# Side-chain replacements in a minibinder against a 2'-5' RNA ligase family protein

The target is a 2'-5' RNA ligase family protein from Selaginella moellendorffii.

Target sequence: MPKSFAFALYFDAALENQILELWNVLARRKITSLLIDSGSRPHMRLSVTTADDLELPKLRTTVESFAAQEGPVAISFSAAGGFFTDETSLFLTPAPTIQLLAFHDRFHELLQVMGVESLDVYQPGNWFPHCSVAQELPRNRLADAFAVFQELKLPLTGHICDVGMVELTPFQEYCAFSLDGDMC

Starting binder: RRVDIFVRKDERGKPQVAVVFAVDSDPGFRRFIERVIDPAFDLLDEARANPNRDWEPVVPDFTDDQ

The two are predicted to dock like this:
């Protein structure tokens, strides 16, 4: 598998801690602990690319400048869900506000100028924003996992406060920048 | 109605089924398995067999629970 590179969105500390609590509930109930064990951080993927010729120092500078021109983006995780494949995953998904989708569009305009091609499912119009809460979940654990979701009091609200550049598999942050104007 | 089941593509362009629900729905465990989980896997099997078909979202009907 070629290595994947991603641009990730991180949340304010309170929202991040609420999502981490959910990860910990799943671990305590022995449903899954993969996200905790892998050293992941609650995030949403804004874009993923598999290009192997990225000019990372130039990208870093450009993303830093982008972040300096953007402010925190309000987010409300109003629903839960799952992707059903050979490796089922569960997630929280936000209300798809005009502000969130416009932020995604502006970031992809930047990527287009830089010649970075996102995977099709991250392109404008195709993006399904979500924050993972379980990965590689076997089918026979799904009912127990969904029971945990029924205990949640949604929505979970806060702000997107940072944009990061990360390698995937394993998850490893190259850099991250605050969206300008506020500390989270 | 608070549950949507739909086909999309994963990062490799392969079929996957997404399920989205508002958590304040209360379908019960047994009915959730019958009306959501099992049909989602059935839909995945059908989507893999028909990769060029266009798919409409599926909304499970819980009105028979009354």
């Amino acid at each position: 598998m070629p290595k994947s590179f991603a641009f990730a969105l991180y949340f304010d500390a309170a929202l991040e801690n609420q999502i981490l609590e959910l990860w910990n509930v799943l671990a305590r109930r022995k449903i899954t602990s993969l996200l905790i064990d892998s050293g992941s951080r609650p995030h949403m993927r804004l874009s993923v690319t598999t290009a192997d010729d990225l000019e990372l120092p130039k990208l870093r500078t450009t993303v830093e400048s982008f972040a300096a021109q953007e402010g925190p983006v309000a987010i409300s995780f109003s629903a839960a869900g799952g992707f059903f494949t050979d490796e089922t995953s569960l997630f929280l998904t936000p209300a798809p506000t005009i502000q969130l989708l416009a932020f995604h569009d502006r970031f992809h305009e930047l990527l287009q100028v830089m010649g970075v091609e996102s995977l099709d499912v991250y392109q404008p119009g195709n993006w399904f924003p979500h924050c993972s809460v379980a990965q590689e979940l076997p089918r026979n654990r799904l009912a127990d996992a969904f029971a945990v979701f029924q205990e949640l009091k949604l929505p979970l609200t806060g702000h997107i406060c940072d944009v990061g550049m990360v390698e995937l598999t394993p998850f490893q942050e190259y850099c991250a920048f605050s969206l300008d104007g506020d500390m989270c | 109605r608070r549950v949507d089941i739909f086909v999309r593509k994963d990062e490799r362009g392969k079929p996957q089924v997404a399920v989205v629900f508002a958590v304040d729905s209360d379908p019960g465990f047994r009915r959730f398995i019958e009306r959501v989980i099992d049909p989602a896997f059935d839909l995945l099997d059908e989507a893999r067999a028909n990769p060029n078909r266009d798919w409409e979202p599926v909304v499970p009907d819980f009105t028979d629970d009354q």

All structures and binding effects described here are inferred by computation, not observed.

## 1. Positions 8, 27, 29 and 40

The binder changes Arg8 to Phe, Pro27 to Gln, Phe29 to Trp and Ala40 to Leu. In that order, the original residues touch the target's Phe83, Gln150 (faintly), Ala143 and Ala147, and Phe84.

The mutant is computed to be strongly unfavorable and yields no reliable bound model. Added bulk at 29 or 40 may crowd the interface, but no replacement can be singled out.

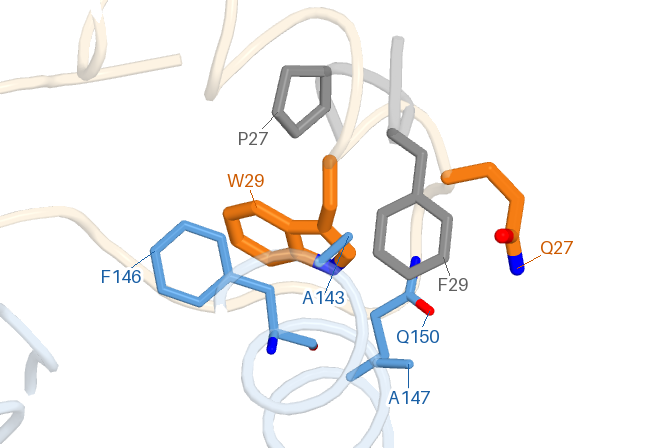
Phe29 to Trp and Pro27 to Gln near target Ala143, Phe146, Ala147 and Gln150, with old side chains gray, new ones orange and target residues blue. Here and below, any dashes link polar atoms that lie close in one sampled model; the text follows the consensus of the predictions, so the two can differ.

## 2. Position 11

Binder Glu11 changes to Met. The glutamate forms a salt bridge with target Arg45, hydrogen-bonds to Tyr122 and lies against Leu119 and Tyr122.

The replacement is predicted to be neutral and is not kept. Methionine rests on target Val48, Leu119 and Tyr122, so nonpolar contact may offset the lost polar bonds.

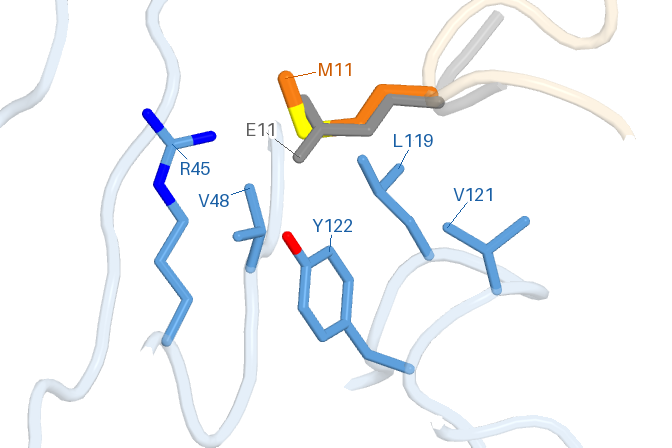
Glu11 to Met beside target Arg45, Val48, Leu119 and Tyr122.

## 3. Position 29

Binder Phe29, a helix residue lying against target Ala143 and Ala147, changes to Leu.

This mutant outperforms in silico and becomes the baseline. Leucine touches only Ala143, so the contacts do not explain the gain.

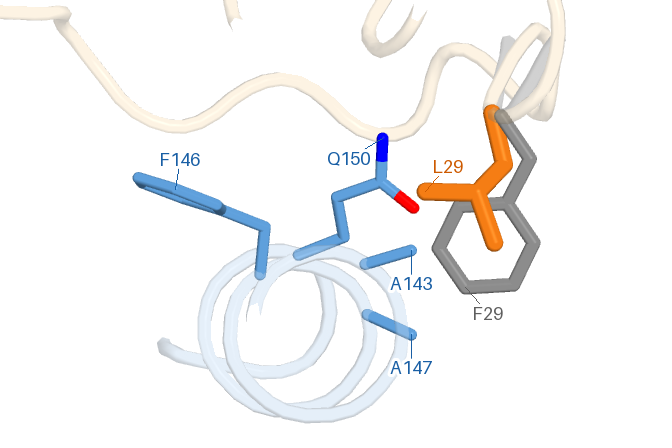
Phe29 to Leu near target Ala143, Phe146, Ala147 and Gln150.

## 4. Positions 11, 16, 24 and 38

The replacements are Glu11 to Ala, Gln16 to Phe, Asp24 to Ala and Asp38 to Lys. Glu11 engages target Arg45, Leu119 and Tyr122, Gln16 touches Phe83, Asp24 has no stable partner, and Asp38 pairs with Arg139.

Together they are predicted to diminish binding sharply and are discarded. Ala11 only grazes Leu119, Phe16 still meets Phe83, and Ala24 and Lys38 hold no contact. Binder Phe6 and Arg8 also leave target Phe128 and Phe83. Losing both salt bridges without compensation, while placing a positive charge near Arg139, is a plausible cause.

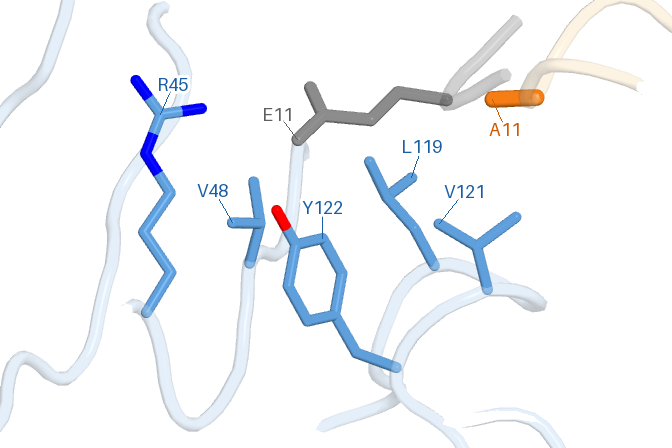
Glu11 to Ala beside target Arg45, Leu119 and Tyr122.

## 5. Positions 16, 25 and 40

Here Gln16 changes to Met, Ser25 to Asn and Ala40 to Gly. Gln16 touches target Phe83, Ser25 has no lasting contact, and Ala40 sits against Phe84.

The combination is predicted to be beneficial and is carried forward. Met16 spans target Phe83 and Thr85, while Asn25 brushes Gln150 and Gly40 brushes Phe84. Binder Val17 gains contact with Phe84 and Ile37 with Ala143, and Arg8 trades Phe83 for a hydrogen bond to the Asn126 backbone. A snugger fit around Phe83 and Phe84 may be responsible, though the credit cannot be divided.

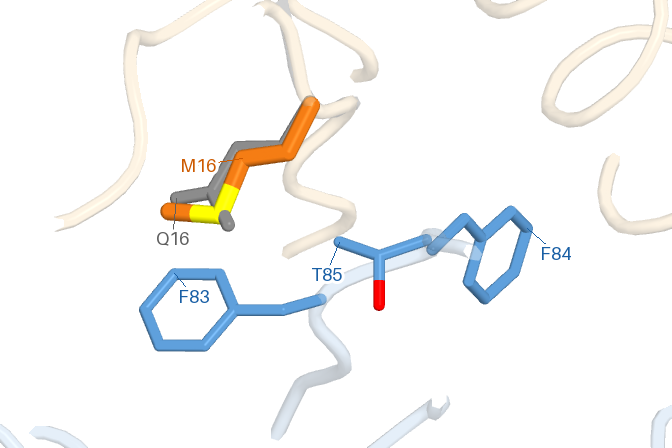
Gln16 to Met beside target Phe83, Phe84 and Thr85.

## 6. Positions 17, 32 and 48

This mutant takes Val17 to Ala, Phe32 to Ala and Arg48 to Asp. Val17 meets target Phe84 through both backbone and side chain, Phe32 contacts Phe146, and Arg48 pairs with Asp86.

It underperforms badly in silico, with no dependable docked structure, and the baseline stands. Trimming hydrophobic side chains may loosen the interface or the binder's own core, and Asp48 could repel Asp86.

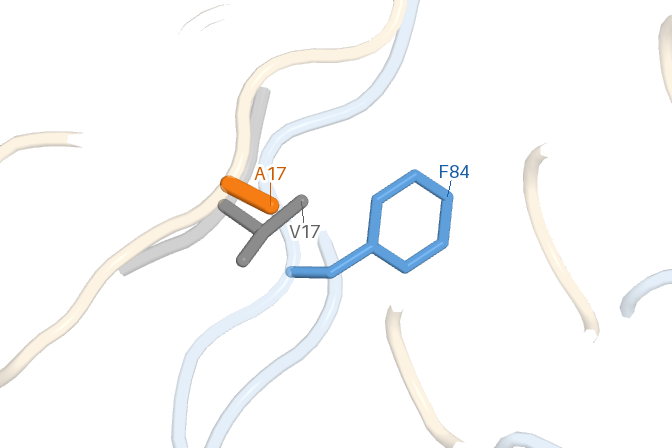
Val17 to Ala beside target Phe84.

## 7. Positions 6, 19, 29 and 39

Phe6 changes to Tyr, Val19 to Ile, Leu29 back to Phe and Pro39 to Leu. Phe6 touches target Phe128, Val19 touches Phe84 and bonds to the Gly82 backbone, Leu29 meets Ala143, and Pro39 has no partner.

The set is predicted to boost binding and becomes the baseline. Tyr6 and Ile19 keep their predecessors' contacts, Phe29 now meets Gln150, and Leu39 stays off the target. Binder Ala18, Val20 and Val23 gain target Phe128, Thr93 and Gln150, respectively, while Val17, Phe21 and Phe32 lose side-chain contact with Phe84, Phe149 and Phe146. The interface seems to resettle, perhaps helped by removing a proline from the helix. Phenylalanine's return suggests that the preference at 29 depends on context.

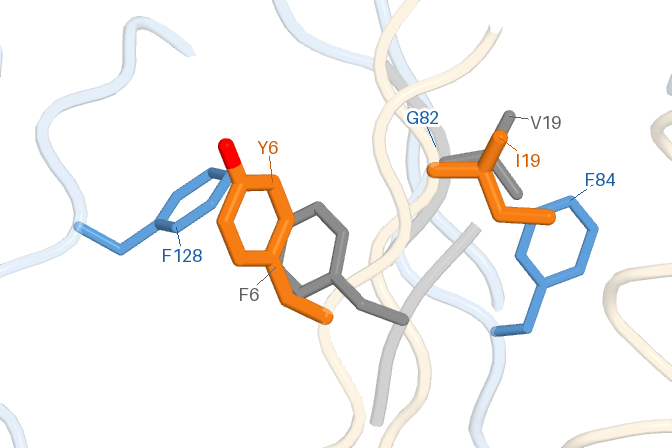
Val19 to Ile and Phe6 to Tyr with target Gly82, Phe84 and Phe128.

## 8. Position 21

Binder Phe21 changes to Leu. This strand residue bonds to the backbone of target Ala80 and covers Ala80, Gly81 and Phe146.

Predicted binding is essentially unchanged, and Phe21 stays. Leucine retains the backbone bond and the Phe146 contact, suggesting that the ring's wider coverage is dispensable.

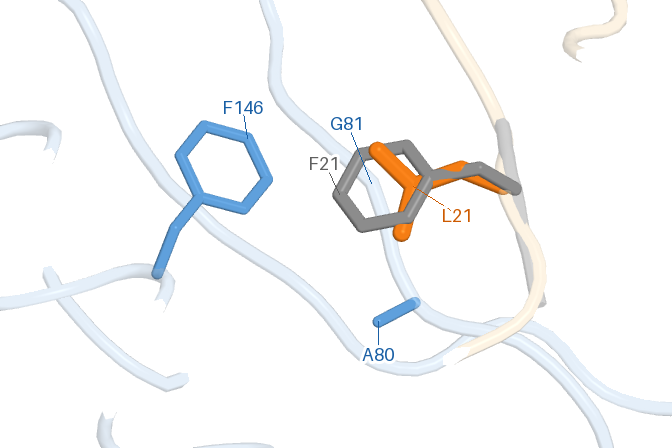
Phe21 to Leu against target Ala80, Gly81 and Phe146.

## 9. Positions 17, 21 and 25

The replacements are Val17 to Ile, Phe21 to Leu and Asn25 to Asp. Val17 bonds to the backbone of target Phe84, Phe21 covers Ala80, Gly81 and Phe146, and Asn25 grazes Gln150.

The mutant is computed to be neutral and is set aside. Leu21 behaves as before, Ile17 and Asp25 keep the old contacts, and binder Val20 loses Thr93. These conservative changes probably matter little because the strands remain paired.

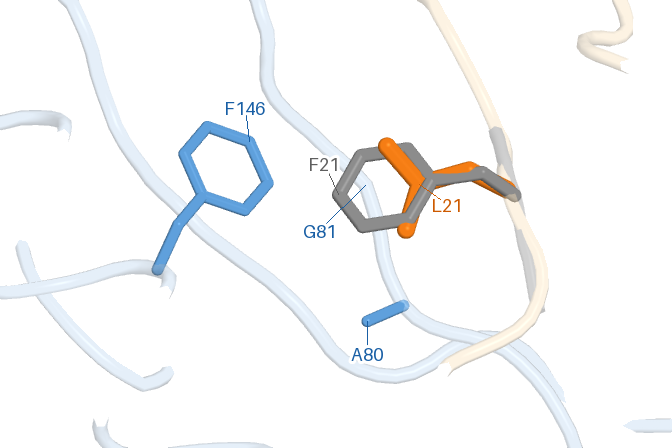
Phe21 to Leu near target Ala80, Gly81 and Phe146.

## 10. Positions 11, 19, 29 and 37

Glu11 changes to Gln, Ile19 to Leu, Phe29 to Leu and Ile37 to Thr. Glu11 engages target Arg45, Leu119 and Tyr122, Ile19 meets Gly82 and Phe84, Phe29 touches Gln150, and Ile37 nestles against Leu142, Ala143 and Phe146.

The result is predicted to be severely deleterious, so the baseline holds. Gln11 trades the salt bridge for a hydrogen bond to Arg45 and loses the one to Tyr122. Both leucines preserve the old contacts, but Thr37 reaches only Leu142. Binder Ala18 also loses Phe128, and Phe21 slips off Ala80 and Gly81. A small polar residue on a hydrophobic patch makes Thr37 the leading suspect, although it is not tested alone.

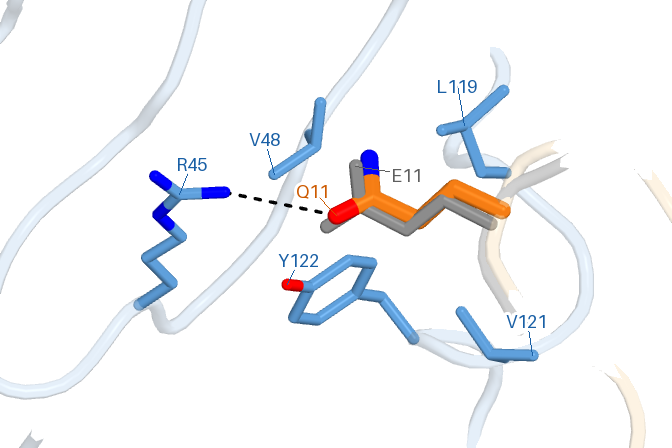
Glu11 to Gln beside target Arg45, Leu119 and Tyr122.

## 11. Positions 19, 20, 41 and 48

This mutant takes Ile19 to Leu, Val20 to Lys, Phe41 to Tyr and Arg48 to Phe. Ile19 meets target Gly82 and Phe84, Val20 touches Phe91 and Thr93, Phe41 lies against Phe84, Arg139 and Leu142, and Arg48 pairs with Asp86.

It matches the baseline in silico and is not adopted. Leu19 keeps its contacts, Lys20 retains only Thr93, and Tyr41 adds a hydrogen bond to Thr88. Phe48 abandons Asp86, but binder Arg12 takes over the salt bridge, so gains and losses may cancel.

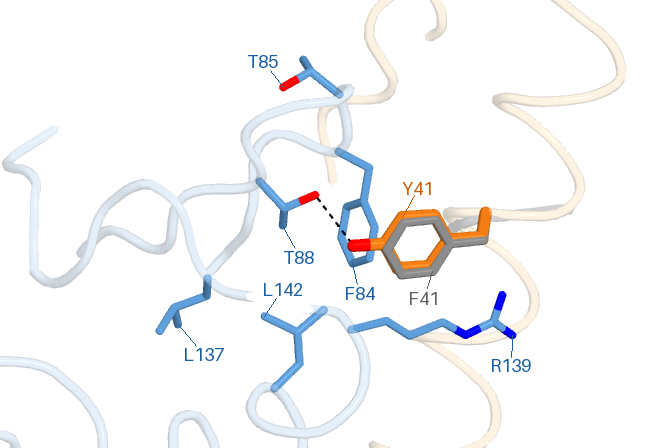
Phe41 to Tyr among target Phe84, Thr88, Arg139 and Leu142.

## 12. Positions 20, 30, 34 and 41

Val20 changes to Thr, Arg30 to Asp, Glu34 to Ile and Phe41 to Met. Val20 touches target Phe91 and Thr93, Arg30 meets Ala143 and pairs with Asp144, Glu34 grazes Ala143, and Phe41 contacts Phe84, Arg139 and Leu142.

The net effect is predicted to be neutral, and none is kept. Thr20 and Ile34 preserve the old contacts, Asp30 disengages, Met41 loses Leu142, and binder Val23 and Asp24 leave Gln150. New bonds may compensate: binder Asp10 and Pro15 reach target Thr85, and Lys14 pairs with Asp86.

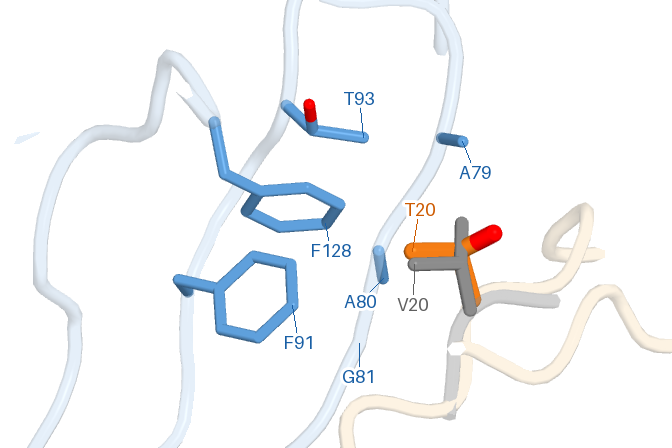
Val20 to Thr near target Phe91, Thr93 and Phe128.

## 13. Positions 21, 48 and 59

The replacements are Phe21 to Leu, Arg48 to Gln and Val59 to Thr. Phe21 covers target Ala80, Gly81 and Phe146, Arg48 pairs with Asp86, and Val59 has no target contact.

Computed binding hardly moves, and the baseline remains. Leu21 keeps only its backbone bond to Ala80, while Gln48 and Thr59 find no steady partner. The Asp86 salt bridge thus appears expendable.

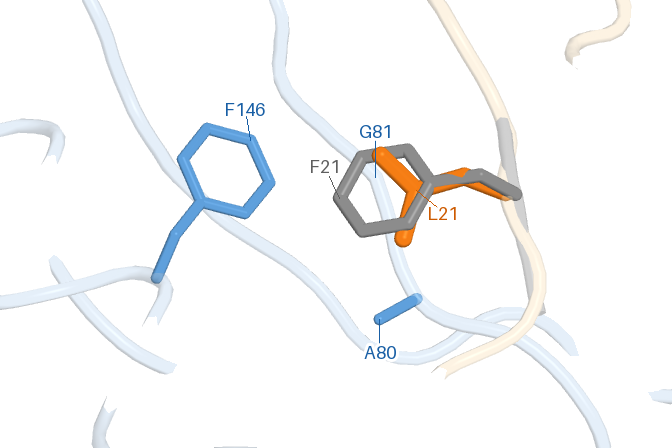
Phe21 to Leu beside target Ala80, Gly81 and Phe146.

## 14. Position 22

Binder Ala22, a loop residue with no lasting target contact, changes to Leu.

The replacement is computed to be neutral and is dropped. Leucine reaches target Ala79, probably burying too little surface to matter.

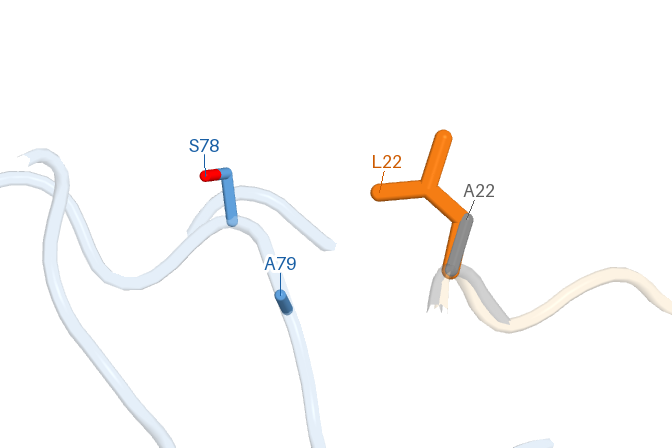
Ala22 to Leu beside target Ser78 and Ala79.

## 15. Positions 14, 21 and 66

Lys14 changes to Glu, Phe21 to Leu and Gln66 to Asn. Only Phe21 steadily touches the target, at Ala80, Gly81 and Phe146.

The mutant performs on a par with the baseline in silico and is not retained. Leu21 holds just its backbone bond, and the other replacements make no stable contact, which likely explains the indifference.

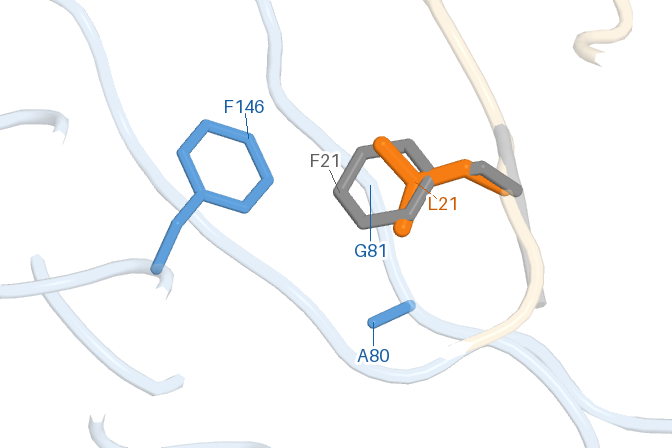
Phe21 to Leu with target Ala80, Gly81 and Phe146.

## What the predictions favor

The best design is mutant 7, which far outperforms the start in silico and has a confidently modelled interface. It carries Tyr6, Met16, Ile19, Asn25, Leu39 and Gly40.

Final binder: RRVDIYVRKDERGKPMVAIVFAVDNDPGFRRFIERVIDLGFDLLDEARANPNRDWEPVVPDFTDDQ

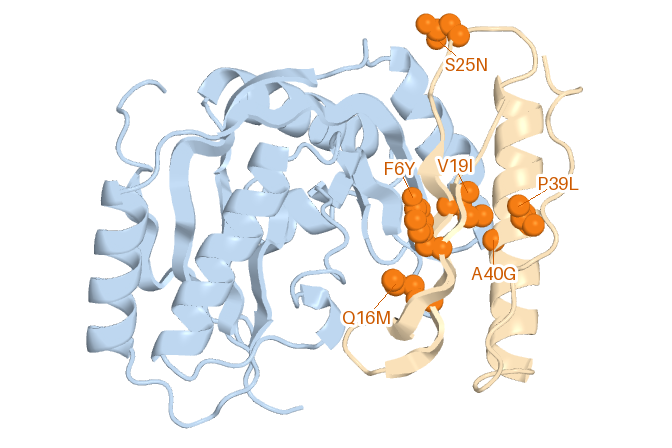
The final complex, with the target pale blue, the binder pale orange and side chains that differ from the start as orange spheres.

The predictions favor a binder strand whose residues 17, 19 and 21 pair through the backbone with target Phe84, Gly82 and Ala80. Hydrophobic side chains suit this strand: Met at 16 over Phe83, Val or Ile at 17, Ile or Leu at 19, and Phe or Leu at 21. Beside it, an aromatic residue at 6 meets target Phe128.

The binder's helix covers target Phe84, Leu142, Ala143 and Phe146, with Ile at 33 and 37, a large, mostly nonpolar residue at 41 and a small one at 40. Position 29 accepts Phe or Leu, depending on context.

At the edges, the models favor a long side chain at 11, Glu or Met, against target Leu119 and Tyr122, and an acid at 38 facing Arg139. The salt bridges from binder Arg30 and Arg48 seem replaceable.

Changes to avoid, each implicated only in combination, are truncating 11, 17 or 32, making 37 small and polar, putting Trp at 29 or Leu at 40, and placing like charges opposite target Arg139 or Asp86.